# Tuning a minibinder against a predicted methyltransferase

The target was a predicted SAM-dependent methyltransferase from Methanocella arvoryzae.

Target sequence: MRALDSSWRGWFLKNQEIRIMRKMLRNAGISLEGKVIMDAGCGSGLGTKYLLEALAPSKMIAFDYMPEQIALAKTKGLPVDFYVGDMRRLDLPDNCLDACFAITVLHHIPDWPKAVKEAARLLRKGGIFVVEEPQEDTFGWAKFEAAVKANGFEILDMRYSVPFVMRSYLCRKL

Starting binder: MITEEEKKLEEEVIEFERKYGIPVVEIYFRLSGKYNTSEEQLEKVNRRFREVLKEVIREVKERKRKR

The two are predicted to dock like this:
């Protein structure tokens, strides 16, 4: 099979990411069907579309820091509430989410532990925080693990999305 | 779950990528393009990727040690 353009690589990566996340949820006996879910750092909404299709939530909320990304996301015609927002501080009430997905977003946030604290505030008890990130200078897996535990999460599962270089975490708010 | 042996290899892989500028993700994409995206075939891709990566790291380290 020949290498394809960037849209094919993006499609494959997203489909593998969602496949791994679904596997973690399935192994933990967790269904998000009919639930209230957030896609934090949604970009242009491609991952949001895949999450919507895969999880069948009753309501999906999506944020991105960049207004131009949200403008693009809204062109997709998805039944999703798209907003410009900063994951470190979102205008949403405490305990309003069943799940929050942060897919390759935290390592872009200079003070990302504040985003972990914000996710903890927004998720109800028993809510699910799903995170995928590379290991980078400004973001470390060990520091992330410490941060989620310090904010009242337990880590239910940890798998590679790309072996050795991309990890996905399934966390539950205690 | 990720094992302690895998975590040790992670550190070696990340150091290798940073030091030599070899895009490990691109190696993974090329191997993935040879297989269907079914869950079973992705497991085979992941296994093959581990083998290829260990060999590349070993070969580069041996060449550096000889010089």
């Amino acid at each position: 099979m020949r290498a394809l353009d960037s849209s094919w690589r993006g499609w494959f990566l997203k489909n593998q990411e969602i496949r791994i996340m679904r596997k973690m949820l399935r192994n933990a006996g967790i269904s998000l069907e009919g639930k209230v879910i957030m896609d934090a750092g949604c970009g242009s909404g491609l991952g949001t579309k895949y999450l919507l299709e895969a999880l069948a939530p009753s309501k999906m909320i999506a944020f991105d820091y960049m207004p131009e990304q949200i403008a693009l996301a809204k062109t997709k015609g998805l039944p999703v509430d798209f907003y410009v927002g900063d994951m470190r501080r979102l205008d949403l009430p405490d305990n309003c989410l069943d799940a929050c997905f942060a897919i390759t977003v935290l390592h872009h946030i200079p003070d990302w532990p504040k985003a972990v604290k914000e996710a903890a505030r927004l998720l109800r008890k028993g809510g699910i925080f799903v995170v995928e990130e590379p290991q980078e200078d400004t973001f470390g897996w060990a520091k992330f693990e410490a941060a989620v535990k310090a904010n009242g999460f337990e880590i239910l599962d940890m798998r590679y999305s790309v072996p050795f270089v991309m990890r996905s975490y399934l966390c539950r708010k205690l | 779950m990720i094992t302690e042996e895998e975590k040790k290899l992670e550190e070696e892989v990340i150091e290798f990528e940073r030091k030599y500028g070899i895009p490990v993700v691109e190696i993974y994409f090329r191997l993935s393009g040879k297989y269907n995206t079914s869950e079973e075939q992705l497991e085979k891709v992941n296994r093959r990727f581990r083998e290829v990566l260990k060999e590349v790291i070993r070969e580069v380290k041996e060449r550096k040690r000889k010089r």

All structures and changes in binding described here came from computation, not from measurement.

## Contacts around the target's Tyr160 and Phe164

The first variant combined two binder substitutions, Leu9 to Thr in helix 1 and Leu42 to Tyr in helix 3. Leu9 had rested against the target's Phe164, and Leu42 against its Gln16. Predicted affinity rose relative to the starting design, and this variant became the baseline, the design to be edited and compared against.

Thr9 stayed on Phe164. Tyr42 kept the Gln16 contact, reached the target's Ile20 and hydrogen-bonded to the backbone of its Tyr160. A longer side chain with a polar tip plausibly suited this spot, although neither substitution was tested alone.

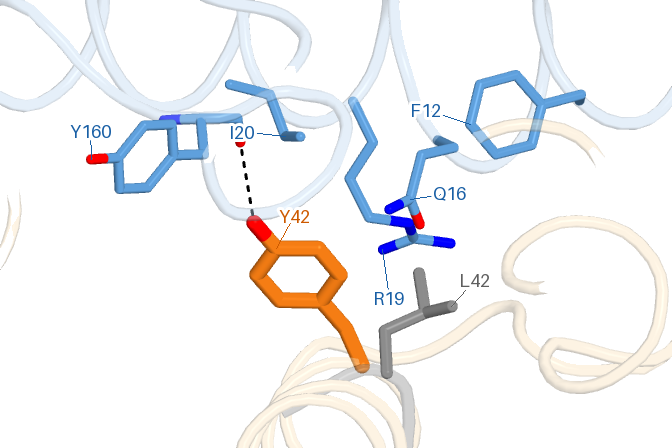
Leu42 to Tyr near the target's Gln16, Ile20 and Tyr160, with the old side chain in gray, the new one in orange and target residues in blue. Here and below, any dashes link polar atoms that lie close in one sampled model; the discussion ignores those that don't recur across predictions.

Next, Glu6 in the binder's helix 1 was changed to Asp. The glutamate had lain against the target's Tyr160 and Phe164, with a backbone hydrogen bond to Tyr160. The substitution was computed to be favorable and was carried forward.

Asp6 touched both rings but lacked the hydrogen bond. Elsewhere, the binder's Tyr42 gained contact with the target's Arg19 and its Phe49 with Phe164, while its Met1 and Ile14 lost contacts. The shorter acid may have let the helices settle differently, but the contacts gave no clear explanation.

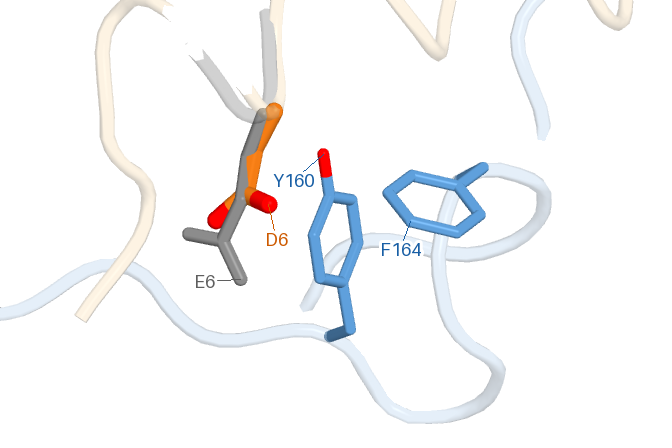
Glu6 to Asp beside the target's Tyr160 and Phe164.

## The target's helical face and its strand region

Phe29 to Met, in the binder's helix 2, was paired with Glu43 to Asp in helix 3. Phe29 had sat against the target's Trp8 and Phe12, whereas Glu43 only grazed its Lys23. In this variant the modelled interaction was weakened, so the baseline stood.

Met29 kept only Phe12, and Asp43 made no lasting contact. The binder's Lys34 also left the target's Trp8 and Trp11, and Tyr42 exchanged its hydrogen bond to Tyr160 for one to Gln16. Either the lost ring or the shortened acid could have been responsible.

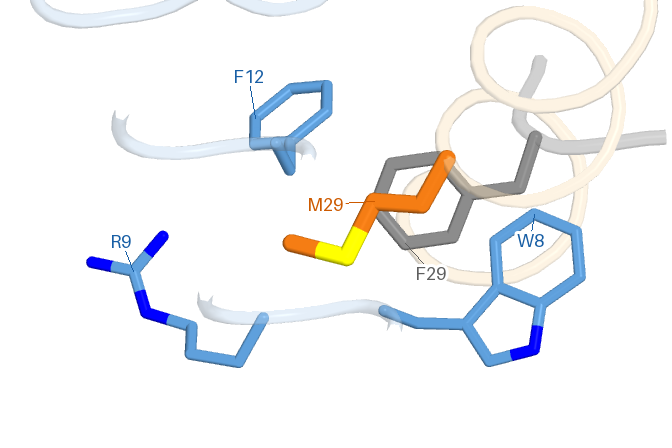
Phe29 to Met near the target's Trp8, Arg9 and Phe12.

The binder's Asp6, lying against the target's Tyr160 and Phe164, was then changed to Arg. Predicted affinity fell far below the baseline, and the substitution was dropped.

No reliable binding arrangement emerged, so there were no new contacts to read. Both Glu and Asp had been accommodated here, which suggested that a long, positive side chain was a poor match for a region bordered by the target's Arg159 and Arg167.

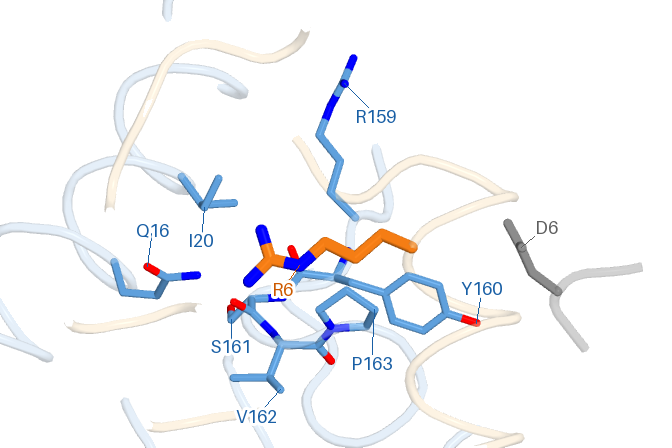
Asp6 to Arg, superimposed on the baseline's pose, near the target's Arg159, Tyr160 and Pro163.

Another variant carried Thr37 to Val, in the loop before the binder's helix 3, with Asn46 to Ser and Arg50 to Ala in the helix itself. The original residues had touched the target's Trp11, Pro163 and Phe164, respectively. The combination was predicted to be strongly unfavorable and was not kept.

Val37 formed a backbone hydrogen bond with the target's Arg19, Ser46 scarcely reached Pro163, and Ala50 lay against Pro163 and Phe164. The binder's Asn36 lost a hydrogen bond to the target's Gln16. Shrinking two side chains over the Pro163 loop may have loosened the fit, though no single substitution could be blamed.

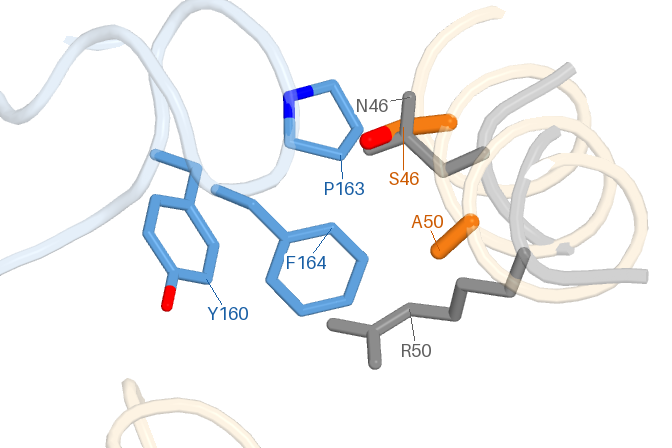
Arg50 to Ala and Asn46 to Ser near the target's Tyr160, Pro163 and Phe164.

Glu43 to Asp was then tested alone, at the binder position that had just brushed the target's Lys23. The computed interaction was weakened, and Glu43 stayed.

Asp43 again found no steady partner, and the binder's Lys34 again left the target's Trp8 and Trp11. Aspartate is one carbon shorter and less suited to helices, either of which might have mattered. This substitution could therefore have accounted for the earlier paired loss without any contribution from Met29.

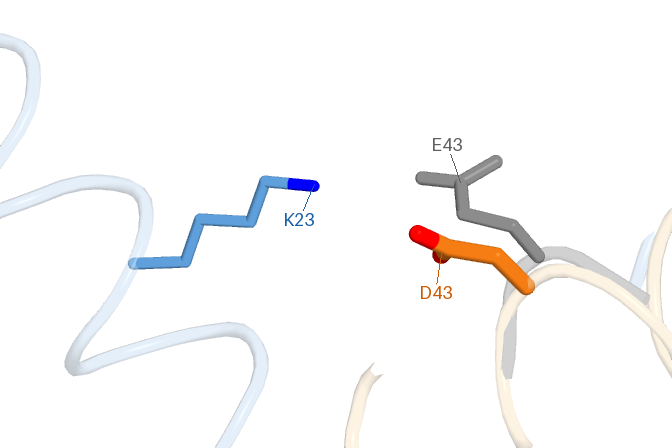
Glu43 to Asp near the target's Lys23.

## The aromatic patches at the target's Phe12 and Phe164

The next variant combined Lys34 to His in the binder's helix 2 with Val45 to Leu and Leu53 to Val in helix 3. Lys34 had lain against the target's Trp8 and Trp11, with a backbone hydrogen bond to the latter. Val45 had no consistent contact, and Leu53 touched the target's Phe164. Predicted affinity rose, and all three substitutions entered the baseline.

The binder shifted on the target. His34 made no steady contact, Leu45 reached the target's Phe12, and Val53 remained on Phe164. The binder's Glu26 gained a salt bridge to the target's Arg9, and Phe29 settled against Arg9 and Leu13, while the binder's Tyr28 let go of Gln16 and Pro163. Covering Phe12 with a longer nonpolar side chain was a plausible benefit, but it could not be separated from the other changes.

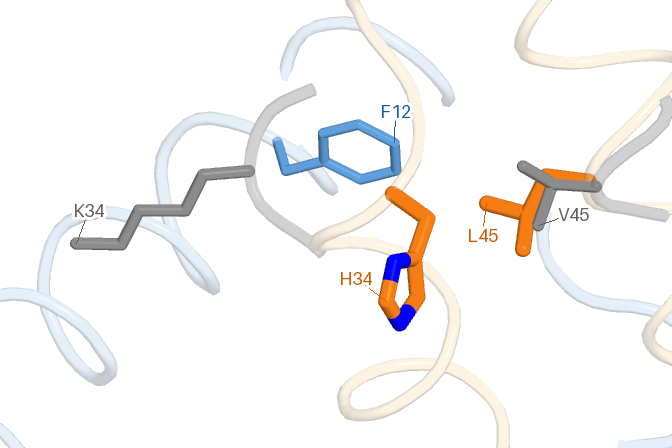
Lys34 to His and Val45 to Leu with the target's Phe12, the earlier binder superimposed on the new pose.

Lys7 to Thr and Thr9 to Ile, in the binder's helix 1, came with Tyr35 to Phe in the loop after helix 2. Lys7 had only skimmed the target's Tyr160 and Arg167, Thr9 touched its Phe164, and Tyr35 grazed its Trp8 and Phe12. The set was modelled as unfavorable and was discarded.

Thr7 remained marginal, Ile9 stayed on Phe164, and Phe35 brushed only Trp8. The binder's Glu43 lost a salt bridge that it made to the target's Lys23 in the current baseline. That may have contributed, but the small changes at the substituted sites did not explain the result.

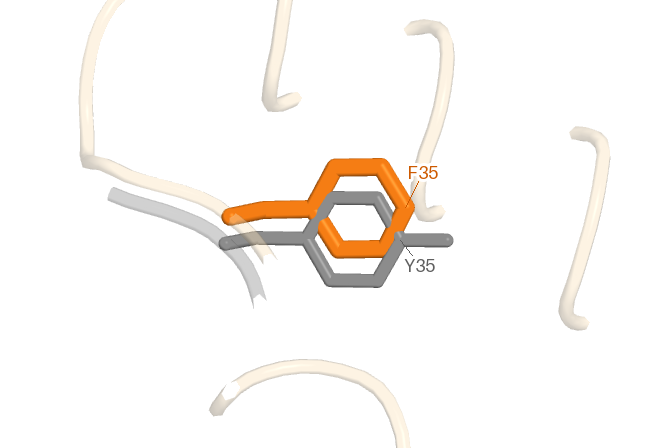
Tyr35 to Phe, with no target residue near enough to be drawn.

## Acidic side chains facing the target's arginines

Glu39 in the binder's helix 3 was changed to Asp. It had lain along the target's Arg19 and formed a salt bridge with it. The predicted interaction was greatly weakened, and Glu39 was retained.

Asp39 hardly reached Arg19. The binder's Ser32 also lost the target's Phe12, and its Thr37 lost both Trp11 and Phe12. Since the charge was unchanged, the shorter side chain seemed the likely cause.

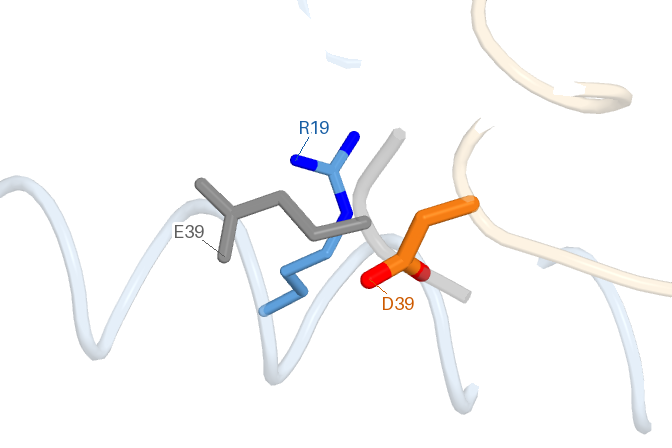
Glu39 to Asp beside the target's Arg19.

The same Glu39, paired with the target's Arg19, was next changed to Gln. Predicted affinity stayed about level, and the baseline was left as it was.

Gln39 also made little contact with Arg19, and the binder's Glu43 lost its salt bridges to the target's Arg19 and Lys23. However, the binder's Thr37 gained a backbone hydrogen bond to Arg19, and the contacts with Trp11 and Phe12 survived. Taken together, the two variants suggested that length mattered more than charge at position 39, perhaps by keeping the neighboring loop seated.

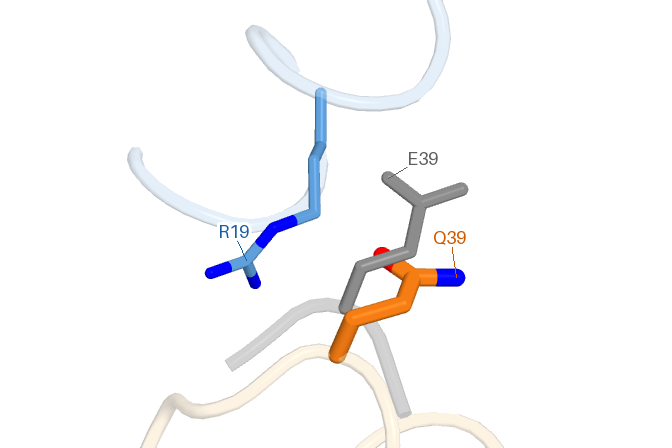
Glu39 to Gln beside the target's Arg19.

Glu10 in the binder's helix 1 was changed to Ala. The glutamate had nestled among the target's Trp141, Tyr160 and Phe164, hydrogen-bonding to Tyr160 and forming a salt bridge with Arg167. The substitution was computed to be highly unfavorable and was rejected.

The variant could not be placed on the target with confidence. Glu10 had probably served as an anchor, its carbon chain fitting among the rings while its carboxylate held polar partners. A methyl group could do little of either.

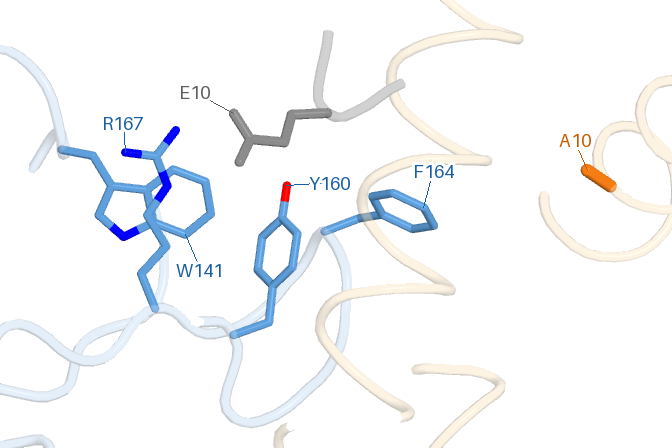
Glu10 to Ala, superimposed on the baseline's pose, among the target's Trp141, Tyr160, Phe164 and Arg167.

## The target's Pro163 loop and the neighboring helix

Asn46 to Ser was combined with Phe49 to His, both in the binder's helix 3. Asn46 had touched the target's Pro163, and Phe49 had covered its Val162 and Pro163. The modelled interaction was much weakened, so neither was adopted.

Both new side chains only grazed Pro163, and the salt bridges from the binder's Glu26 and Glu39 disappeared. This nonpolar patch was probably poorly served by a small serine and a polar histidine, although their shares of the loss were unknown.

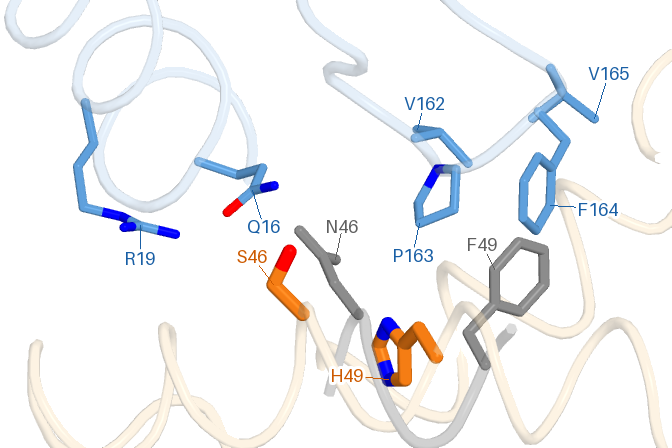
Phe49 to His and Asn46 to Ser near the target's Val162, Pro163 and Phe164.

A further variant carried Phe29 to Trp, Thr37 to Val and Glu43 to Trp on the binder. Phe29 had touched the target's Arg9 and Leu13, Thr37 had touched its Trp11 and Phe12, and Glu43 had formed salt bridges with its Arg19 and Lys23. Predicted affinity fell steeply, and the baseline was kept.

The binder moved, with Trp29 now on the target's Trp8 and Trp43 on its Ile20 and Lys23. Val37 kept Trp11, lost Phe12 and made a backbone hydrogen bond with Arg19. The binder's Glu26 and Glu39 lost their salt bridges as well. The bulky rings may have displaced the binder, but Val37 could also have contributed.

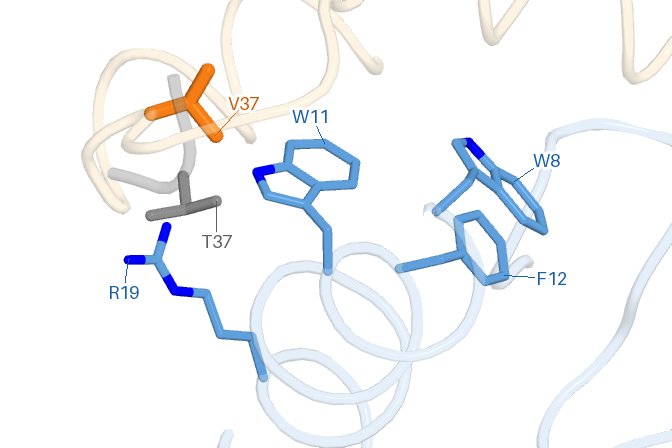
Thr37 to Val near the target's Trp8, Trp11, Phe12 and Arg19.

Glu26 to Asp, in the binder's helix 2, was paired with Arg50 to Ala. Glu26 had formed a salt bridge with the target's Arg9, and Arg50 had stretched across its Pro163 and Phe164. The pair was predicted to be very unfavorable and was set aside.

Asp26 kept the salt bridge, while Ala50 touched only Phe164 and the binder's Thr37 lost the target's Phe12. New hydrogen bonds from the binder's Tyr28 and Asn46 to the target's Gln16 evidently did not compensate. Both variants containing Ala50 had fared poorly, hinting that arginine's long carbon chain was useful, but that substitution was never isolated.

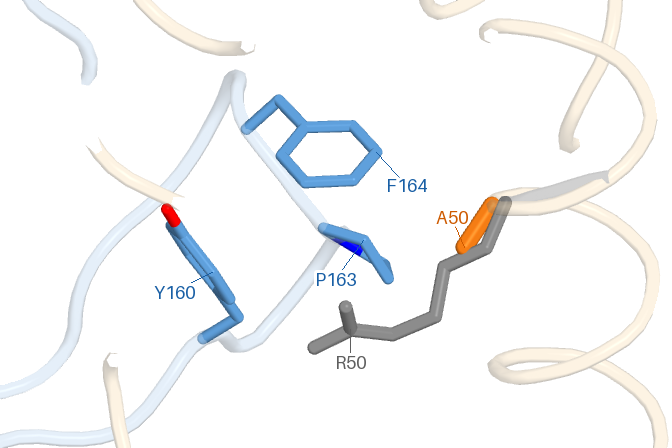
Arg50 to Ala near the target's Tyr160, Pro163 and Phe164.

Phe29 to Met was also tried with Leu45 to Phe and Phe49 to Trp. In the baseline, these binder positions touched the target's Arg9 and Leu13, its Phe12, and its Val162 and Pro163, respectively. The computed interaction was sharply weakened, and none was carried forward.

Met29 touched the target's Trp8, Arg9 and Phe12, but Phe45 had no steady contact and Trp49 kept only Pro163. The binder's Glu26 lost its salt bridge, and its Ser32 and Thr37 lost contacts on the target's helix. The larger side chains in helix 3 covered less of the target, possibly because they no longer fitted.

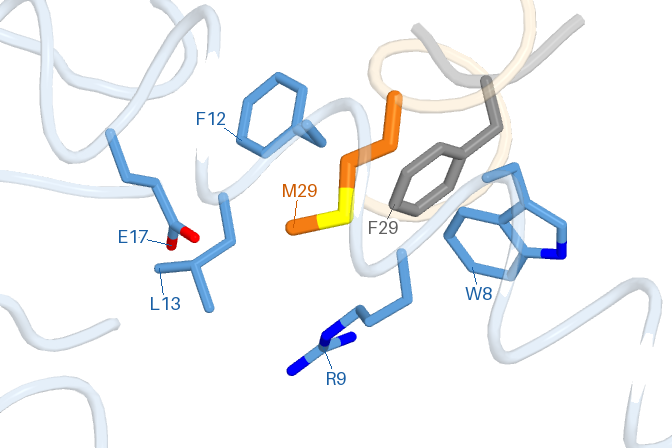
Phe29 to Met near the target's Trp8, Arg9, Phe12 and Leu13.

## What the predictions favored at this interface

The best design carried Glu6 to Asp, Leu9 to Thr, Lys34 to His, Leu42 to Tyr, Val45 to Leu and Leu53 to Val. It was predicted to bind far better than the starting design, with a confidently modelled interface.

Final binder: MITEEDKKTEEEVIEFERKYGIPVVEIYFRLSGHYNTSEEQYEKLNRRFREVVKEVIREVKERKRKR

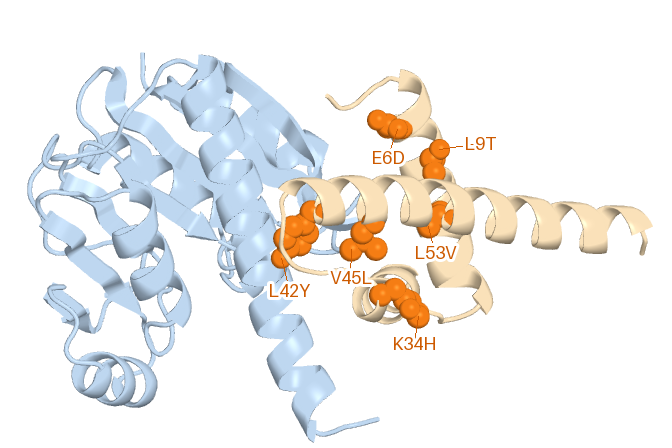
The final complex, with the target in pale blue, the binder in pale orange and side chains that differ from the start as orange spheres.

Single substitutions gave the firmest guidance. The predictions favored Glu at binder position 10, fitted among the target's Trp141, Tyr160 and Phe164 and paired with Arg167. They favored Asp at binder position 6, a side chain as long as Glu or Gln at 39 opposite the target's Arg19, and Glu at 43 opposite Arg19 and Lys23.

Combined substitutions gave softer guidance. On the target's helix, the predictions favored the binder's Tyr42, which finally lay along Phe12, Asn15, Gln16 and Arg19, together with Leu45 and Thr37 on Phe12, Phe29 on Arg9 and Leu13, and Glu26 paired with Arg9. Over the target's Val162, Pro163 and Phe164, they favored keeping the binder's Asn46, Phe49 and Arg50, with the modest side chains of Thr9 and Val53 against Phe164.

The binder substitutions most clearly to be avoided were Arg at 6, Ala at 10 and Asp at 39 or 43. With less certainty, the predictions also disfavored trimming positions 46 and 50, putting a polar ring at 49, or introducing bulkier aromatic side chains at 29, 43, 45 and 49.